A valine on a helix of the target, an anti-sigma factor antagonist from Actinokineospora, offers a small hydrophobic knob, and side chains from two helices of a 91-residue minibinder gather around it. None of the binders here has been made or tested, so every structure and every effect on binding is a computed prediction.

The target sequence is: MNNEPVTATVERGEGRVVVRVSGEVDMATAPVLAEALDRAFTGGDPARVVVDLTGVSFFASSGLALLAQTSARARDTDTDVVVVVAPGGPTERAITVTSMDRSIRVVHDLAGATSDSA

The starting binder sequence is: SPDLEFVEDFILLVSAIKQSPAGLLNALRVNKDWARSFLENMKEYETGYKRRMREGPGDPAARAGLERIKEEGMLEDLERFIASVEAVLAA

Computed backbone of the complex, before any changes:
């Protein structure tokens, strides 16, 4: 498991933006993810924002709050948002036990995140 | 076991709530569809916990986990948050 500080990178291309996150997302580190998500939405008006959380080792309720805000922003900007999680990992469990997967599209790999919606 | 998995998920849910109840409520206000799903889900955990306490699962680890939930007041924490989300949705 990665025990380094949280990192969030923004990669642009092909009408989409990929935000890749690794480390622990909690109240102390959530601002790093929030800043990356803000950059993703304000740069170039992407049709799709992919939030890749497969590298996340811990995902607290502050992360869930950011996903809720991201979903609301996507609706307001007509942007498609897809979240990628490791199957059975801590992020998927947090999303599932709070039913957030009923409000945001969740997939298990980037190939699913680059395909058209089902 | 399914009963042990339930116990682990119950604890995870309550842990997420307790990290920042106010922050989570604010997020639920912004996303009312999630708030409705979250509420329904919490009520399913409440019902599932009460049923399992009554029936007594065979798995000793699950039984120990149910007793820990009771001893630590996690059902009360869940029920308190249910009421908070109901208030958000009624507003």
């Amino acid at each position: 498991m990665n025990n380094e500080p949280v990192t969030a990178t923004v990669e642009r291309g092909e009408g989409r933006v990929v935000v890749r996150v690794s480390g622990e997302v909690d109240m102390a580190t959530a601002p790093v993810l929030a800043e990356a998500l803000d950059r993703a939405f304000t740069g170039g008006d992407p049709a799709r924002v992919v939030v890749d959380l497969t590298g996340v080792s811990f995902f607290a309720s502050s992360g869930l709050a950011l996903l809720a805000q991201t979903s609301a922003r996507a609706r307001d900007t007509d942007t498609d948002v897809v979240v990628v999680v490791a199957p059975g990992g801590p992020t998927e469990r947090a999303i599932t036990v709070t039913s957030m997967d009923r409000s945001i599209r969740v997939v298990h790999d980037l190939a699913g995140a680059t395909s058209d919606s089902a | 076991s399914p009963d042990l998995e339930f116990v682990e998920d119950f604890i995870l849910l309550v842990s997420a709530i307790k990290q920042s109840p106010a922050g989570l409520l604010n997020a639920l206000r912004v996303n009312k569809d999630w708030a409705r799903s979250f509420l329904e889900n919490m009520k399913e955990y409440e019902t599932g916990y009460k049923r399992r306490m009554r029936e007594g699962p065979g798995d000793p680890a699950a039984r120990a986990g149910l007793e820990r939930i009771k001893e630590e007041g996690m059902l009360e924490d869940l029920e308190r948050f249910i009421a908070s989300v109901e208030a958000v949705l009624a507003a």

That valine is the target's Val97. Each step makes one or two substitutions in the best design so far, initially the starting binder.

Step 1. Leu12, in binder helix 1, rests on target Arg93 and Val97, while Leu24, in helix 2, has no steady partner. Is L12P with L24Q harmful or helpful to the complex?

Result: Predicted to be very harmful. No reliable bound arrangement emerges. Proline probably disrupts the helix beside target Val97, though the glutamine may share the blame.

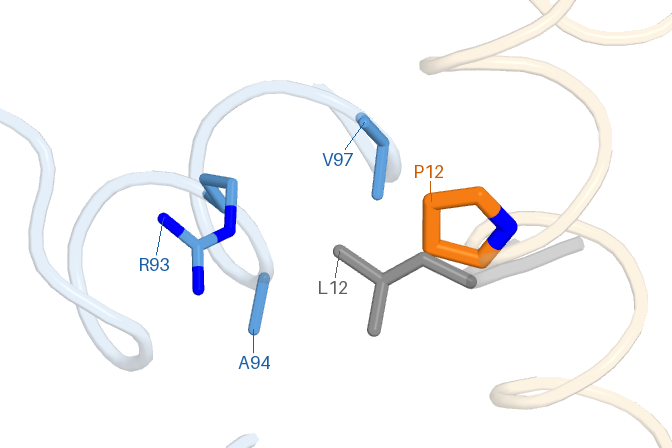
L12P is shown with the old side chain in gray, the new one in orange, and target Arg93, Ala94 and Val97 in blue. These views use one predicted model apiece and draw its polar contacts as dashes; a bond that most other predictions lack is treated as absent in the text.

Step 2. Ser37, in binder helix 3, lies against target Arg102. What is the expected effect of S37T?

Result: It is expected to diminish binding. Threonine reaches the same arginine and adds nothing, and its branched side chain may sit less comfortably in this helix.

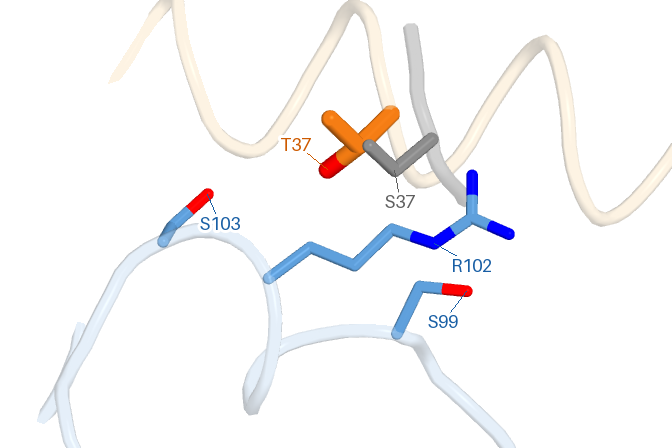
S37T appears with target Ser99, Arg102 and Ser103.

Step 3. The binder's loop residue Ser20 grazes target Met27 and Ser61, and its Phe38, in helix 3, presses on target Thr98. Is predicted binding worse or better with S20K and F38M?

Result: Much worse, by prediction. Yet Met38 keeps the contact, Lys20 makes a backbone hydrogen bond to target Ser61, and binder Leu13 and Gln19 newly reach target Thr98 and Ser62, respectively. These contacts do not explain the decline.

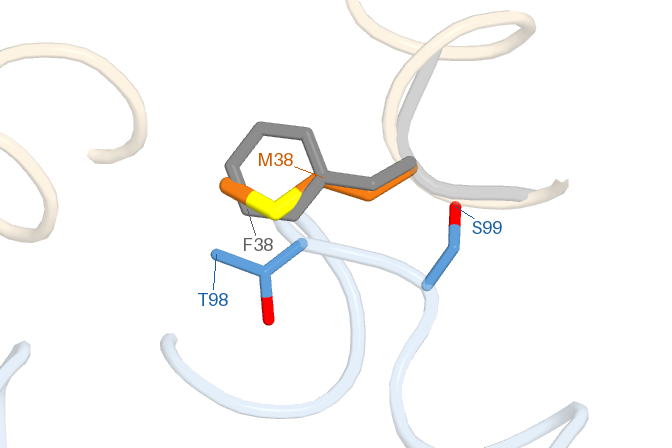
F38M is shown beside target Thr98 and Ser99.

Step 4. Asn31, in a binder loop, brushes target Ala68, Ser71 and Ser103, while Tyr45, in helix 3, just reaches target Val97. Would the variant with N31S and Y45H be expected to bind less well than the best design so far?

Result: Yes, far weaker binding is predicted. The binder can no longer be placed with confidence. Both side chains shrink, so light contacts may matter, but the two effects cannot be separated.

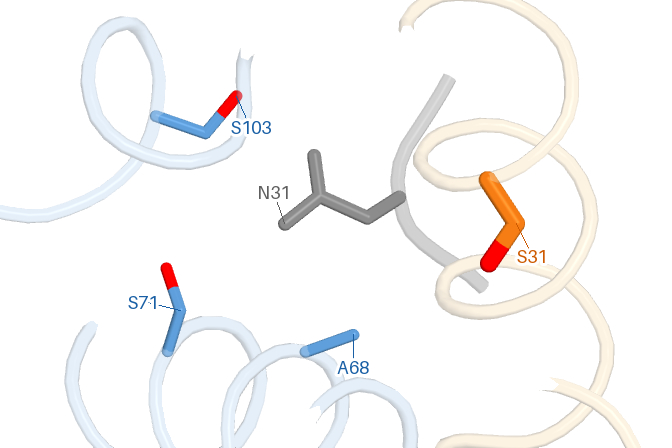
N31S is laid onto the earlier design's pose, near target Ala68, Ser71 and Ser103.

Step 5. Ala16, in binder helix 1, makes a backbone hydrogen bond to target Ser61. Does A16D harm or help the complex?

Result: It harms the modelled complex greatly. Aspartate only skims target Ala60, Ser61, Ala94 and Val97, and binder Gln19 slips off target Ala60. A charge is probably costly in these largely nonpolar surroundings.

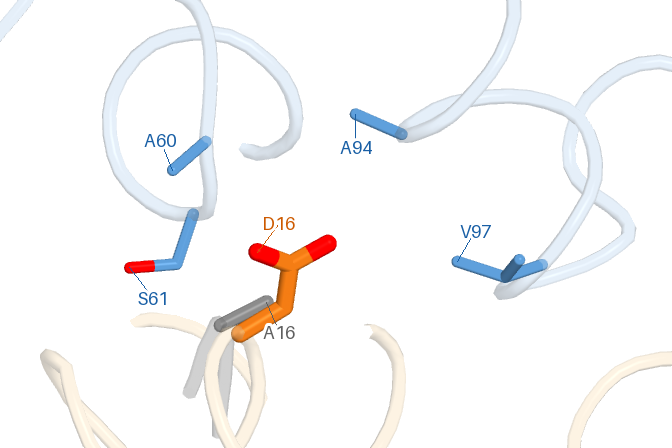
A16D sits among target Ala60, Ser61, Ala94 and Val97.

Step 6. Leu13, also in binder helix 1, leans on target Val97. What should we expect L13F to do to binding?

Result: It is expected to diminish binding sharply. The ring touches both Val97 and Thr98 of the target, but may be too bulky and rigid for the space that leucine fills.

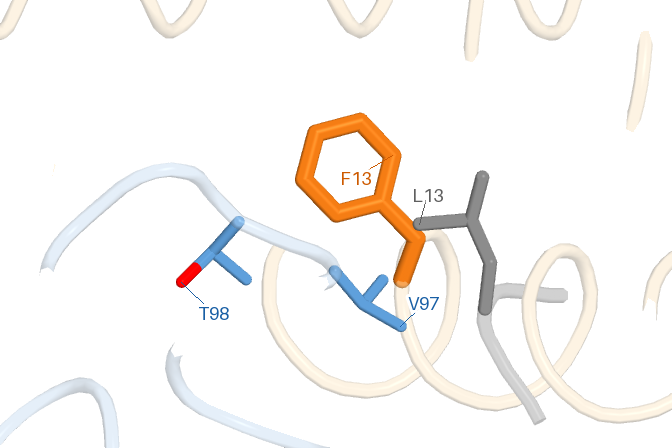
L13F is drawn with target Val97 and Thr98.

Step 7. In binder helix 2, Leu24 lacks a steady contact and Ala27 sits against target Ala65. Is modelled binding worse or better with L24M and A27Q?

Result: Far worse, as computed. Met24 finds no partner, Gln27 meets target Ala68 instead, and binder Trp34 loses its backbone hydrogen bond to target Ser103. The longer residue at 27 may displace the binder, though it does not change alone.

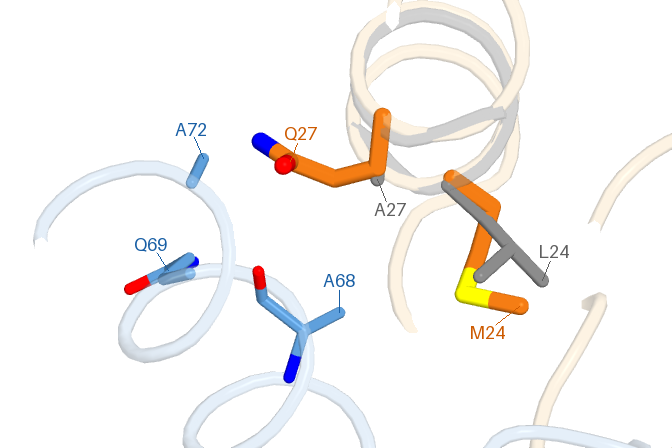
A27Q and L24M are shown with target Ala68, Gln69 and Ala72, the old binder laid onto the new pose.

Step 8. Return to binder Ser37, resting on target Arg102. Would the S37H variant be expected to bind less well than the best design so far?

Result: No, better binding is predicted. Histidine both lies against the arginine and hydrogen-bonds to it, and binder Asp33 gains a hydrogen bond to target Ser103. A flat ring with an accepting nitrogen plausibly suits arginine better than serine or threonine does. S37H is carried forward.

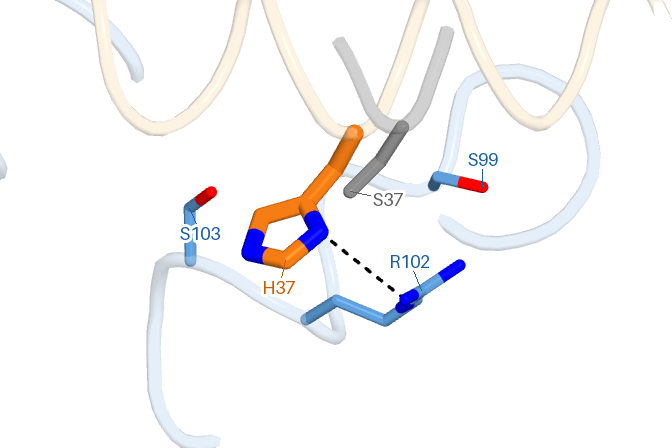
S37H appears beside target Ser99, Arg102 and Ser103.

Step 9. Glu8, in binder helix 1, only brushes target Arg93, while binder Phe38 rests on target Thr98. Is E8L with F38M harmful or helpful?

Result: Very harmful, in the prediction. Leu8 has no steady partner, and Met38 stays on the threonine. Binder Glu40 loses a salt bridge to target Arg102, and binder Asn41 its packing against target Ser99. F38M features in both this decline and step 3, suggesting that the ring matters, but neither isolates it.

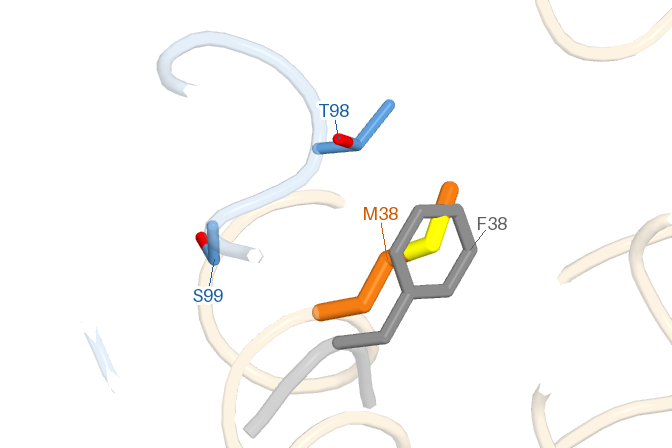
F38M is seen with target Thr98 and Ser99.

Step 10. In binder helix 3, Asp33 hydrogen-bonds to target Ser103, and His37 to target Arg102. What is the expected effect of D33V with H37L?

Result: The pair is expected to diminish binding greatly. Val33 touches target Arg75, and Leu37 target Arg102 and Ser103, but both hydrogen bonds vanish, as does the one from binder Trp34 to target Ser103. Greasy contact seems a poor replacement along this polar edge.

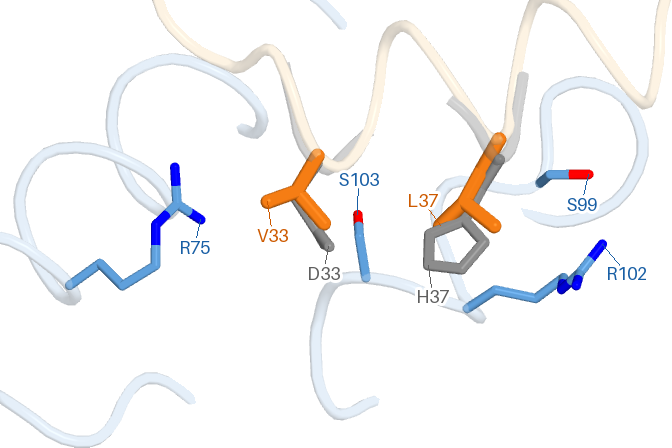
H37L and D33V are drawn with target Arg75, Ser99, Arg102 and Ser103.

Step 11. Gln19, in binder helix 1, lies on target Ala60 and Ser61 and hydrogen-bonds to the serine's backbone and side chain. Binder His37 holds target Arg102. Is computed binding worse or better with Q19L and H37F?

Result: Predicted to be much worse. Leu19 hardly reaches the target, and Phe37 meets the arginine without a hydrogen bond. Binder Asp33 also loses its bond to target Ser103, and binder Asn41 its packing against target Ser99. Lost polar pairing at either position is the likely cost.

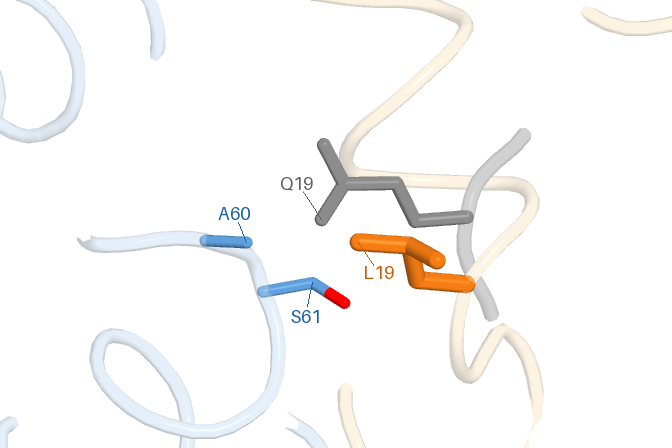
Q19L is shown beside target Ala60 and Ser61.

Step 12. Asp9, in binder helix 1, forms a salt bridge with target Arg93 and touches target Val97. Is the D9T variant expected to bind less well?

Result: Yes, much weaker binding is predicted. Threonine loses the salt bridge and only grazes the valine, and binder Asn41 comes away from target Ser99. The arginine appears to need a negative partner.

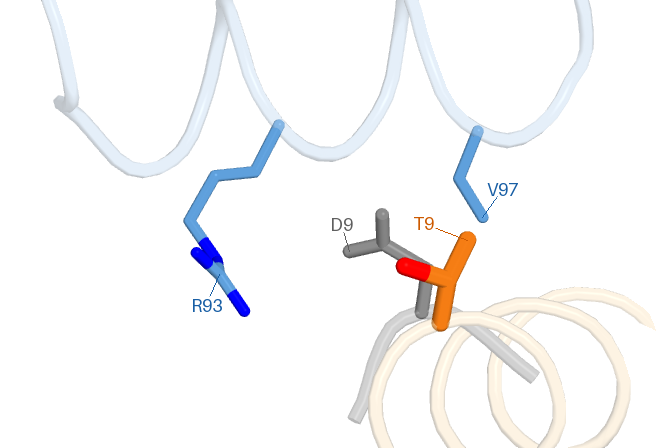
D9T appears with target Arg93 and Val97.

Step 13. Binder Ala27 fits against target Ala65. Is A27N harmful or helpful to the complex?

Result: Computed to be very harmful. Asparagine keeps that contact and even hydrogen-bonds to target Gln69, while binder Asn41 leaves target Ser99. Together with step 7, this suggests a spot with room for only a small side chain.

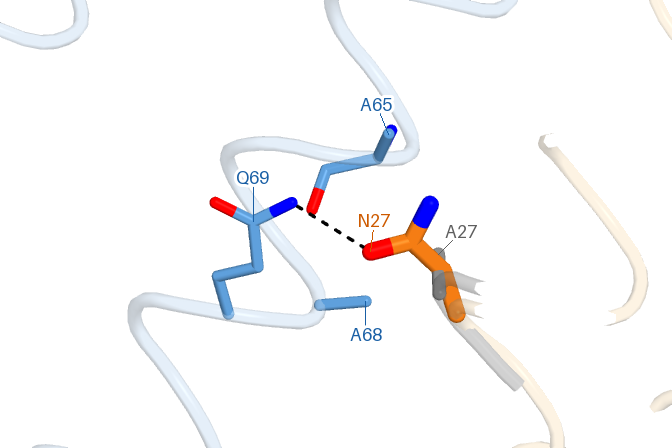
A27N is drawn near target Ala65, Ala68 and Gln69.

Step 14. In the best design so far, Asn31 nestles against target Ala68 and Ala72 and hydrogen-bonds to the backbone of Ala68. What effect should we expect from N31D?

Result: Binding is expected to fall steeply. Asp31 bonds to target Ser103 instead, binder Asp33 and Trp34 lose their bonds to that serine, and binder Asn41 leaves target Ser99. Aspartate cannot donate a hydrogen bond to a backbone carbonyl, which probably triggers the rearrangement.

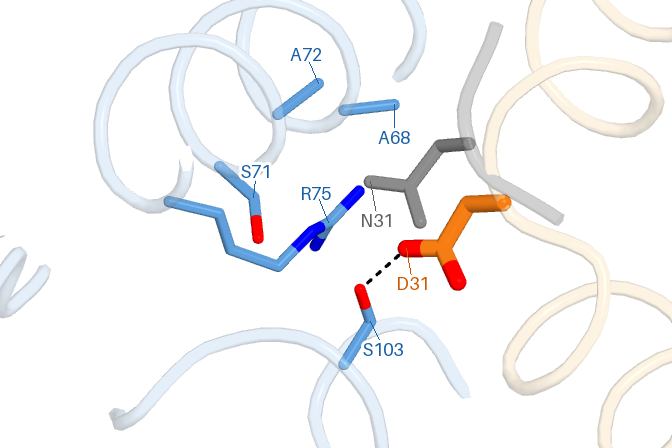
N31D sits among target Ala68, Ser71, Ala72, Arg75 and Ser103.

Step 15. Binder Asp33 is hydrogen-bonded to target Ser103. Is predicted binding worse or better with D33H?

Result: Far worse, as modelled. Histidine gives up the serine and rests on target Arg75, just as valine does in step 10. This time the substitution stands alone, strengthening the inference that aspartate's hydrogen bond matters.

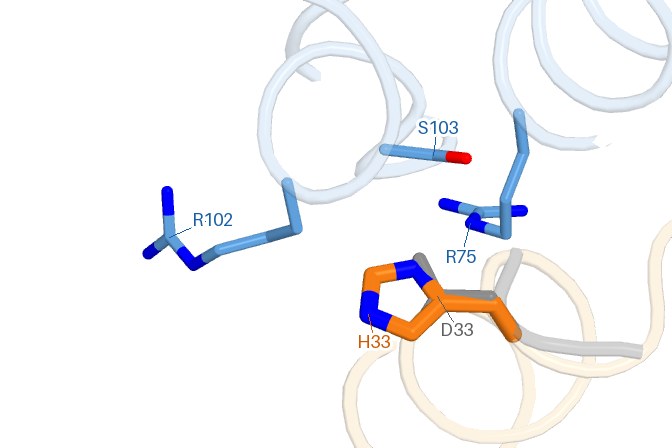
D33H is shown with target Arg75, Arg102 and Ser103.

Step 16. Binder Leu13 still leans on target Val97. With His37 now in the binder, would the L13F variant be expected to bind less well?

Result: Yes, far weaker binding is predicted again. The ring reaches target Val97 and Thr98, but binder Gln19 and Asn41 lose their packing against target Ala60 and Ser99, respectively. The extra bulk may wedge the surfaces apart.

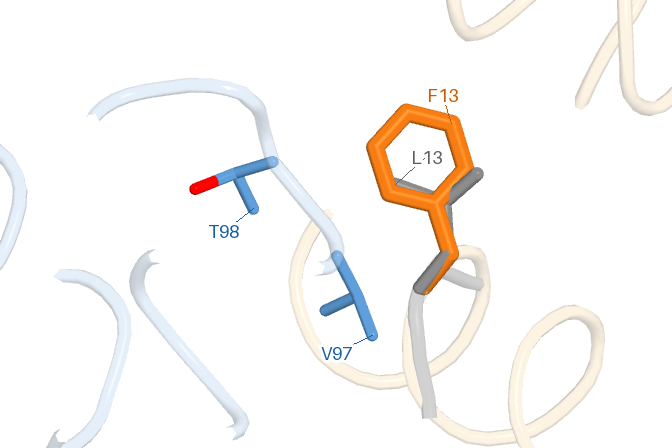
L13F appears beside target Val97 and Thr98.

Step 17. Gly23, in binder helix 2, scarcely reaches target Ala65, and Lys70, in helix 4, has no steady target contact. Is G23V with K70R harmful or helpful?

Result: Predicted to be helpful. Val23 settles on target Met27, and binder Ser20 gains a backbone hydrogen bond to target Ser61, although binder Glu40 loses its salt bridge to target Arg102. Arg70 finds no partner, so valine's hydrophobic contact is the likelier cause, though unproven. Both substitutions are carried forward.

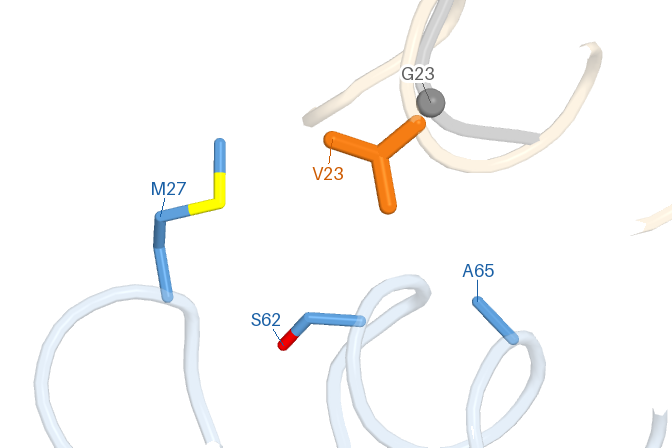
G23V is drawn with target Met27, Ser62 and Ala65.

Step 18. Phe81, in binder helix 5, makes no lasting contact with the target. What is the expected effect of F81M?

Result: It is expected to diminish binding. Methionine makes no lasting contact either, so the interface offers no explanation. The ring may support the binder's own fold.

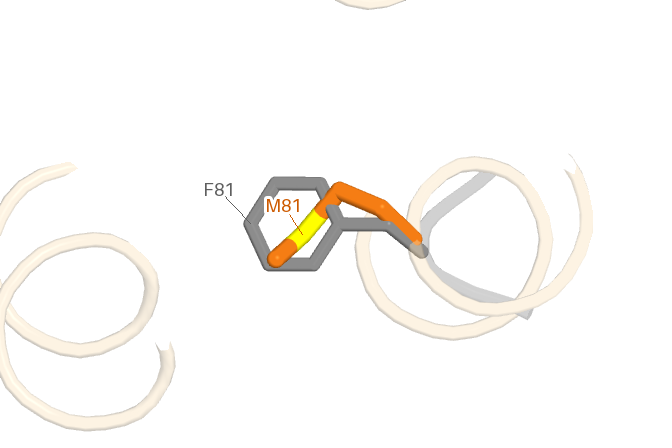
F81M is shown with no target residue close enough to draw.

Step 19. Binder Ala16 still meets target Ser61 through a backbone hydrogen bond. Is modelled binding worse or better with A16L?

Result: Better, by prediction. Leucine keeps that bond and fits against target Ala60, Ser61, Leu64 and Ala94. Binder Asn41 gains a hydrogen bond to target Ser99, while binder Ser20 loses its bond to target Ser61 and binder Trp34 its contact with target Leu64. The nonpolar surroundings that disfavor aspartate apparently reward a larger hydrophobic side chain. A16L is kept.

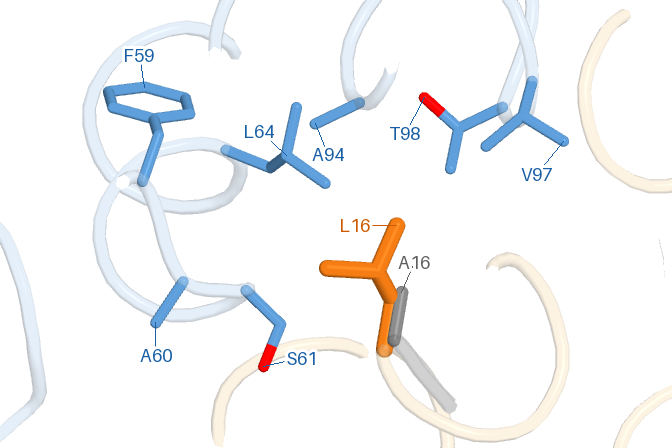
A16L sits among target Phe59, Ala60, Ser61, Leu64, Ala94, Val97 and Thr98.

The best design overall carries A16L, G23V, S37H and K70R. It is predicted to bind far better than the starting binder, and its interface is modelled with confidence.

Its sequence is: SPDLEFVEDFILLVSLIKQSPAVLLNALRVNKDWARHFLENMKEYETGYKRRMREGPGDPAARAGLERIREEGMLEDLERFIASVEAVLAA

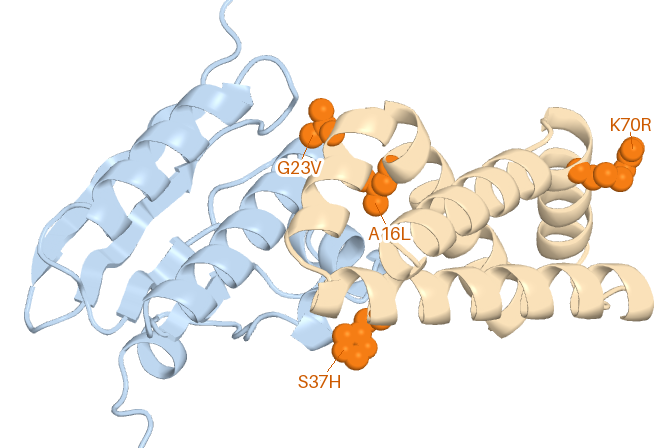
The whole final complex shows the target in pale blue and the binder in pale orange, with side chains that differ from the start as orange spheres.

What, then, does this target want from a binder? The predictions favor hydrophobic side chains sized to their places: leucine at binder position 16 between target Ala60, Leu64 and Ala94, probably valine at 23 against target Met27, and a small alanine at 27 against target Ala65. The best model also keeps binder Leu12 and Tyr45 on target Val97, binder Phe38 on target Thr98, and binder Trp34 on target Ala68 and Met100, though no step isolates their contributions.

Around that center, the predictions favor matched polar partners. Binder Asp9 supplies a negative charge for target Arg93, the amides of binder Gln19, Asn31 and Asn41 hydrogen-bond to the target's backbone, and binder Asp33 bonds to target Ser103. Histidine is the favored residue at binder position 37, against target Arg102, although the final model retains only its packing.

The predictions disfavor a negative charge at binder position 16 or 31, extra bulk at 13 or 27, and the loss of aspartate at 9 or 33 or of phenylalanine at 81. Less directly, they warn against proline in helix 1 and greasy replacements for the hydrogen-bonding residues. A new contact alone is no promise of better predicted binding, since it has to be weighed against whatever it displaces.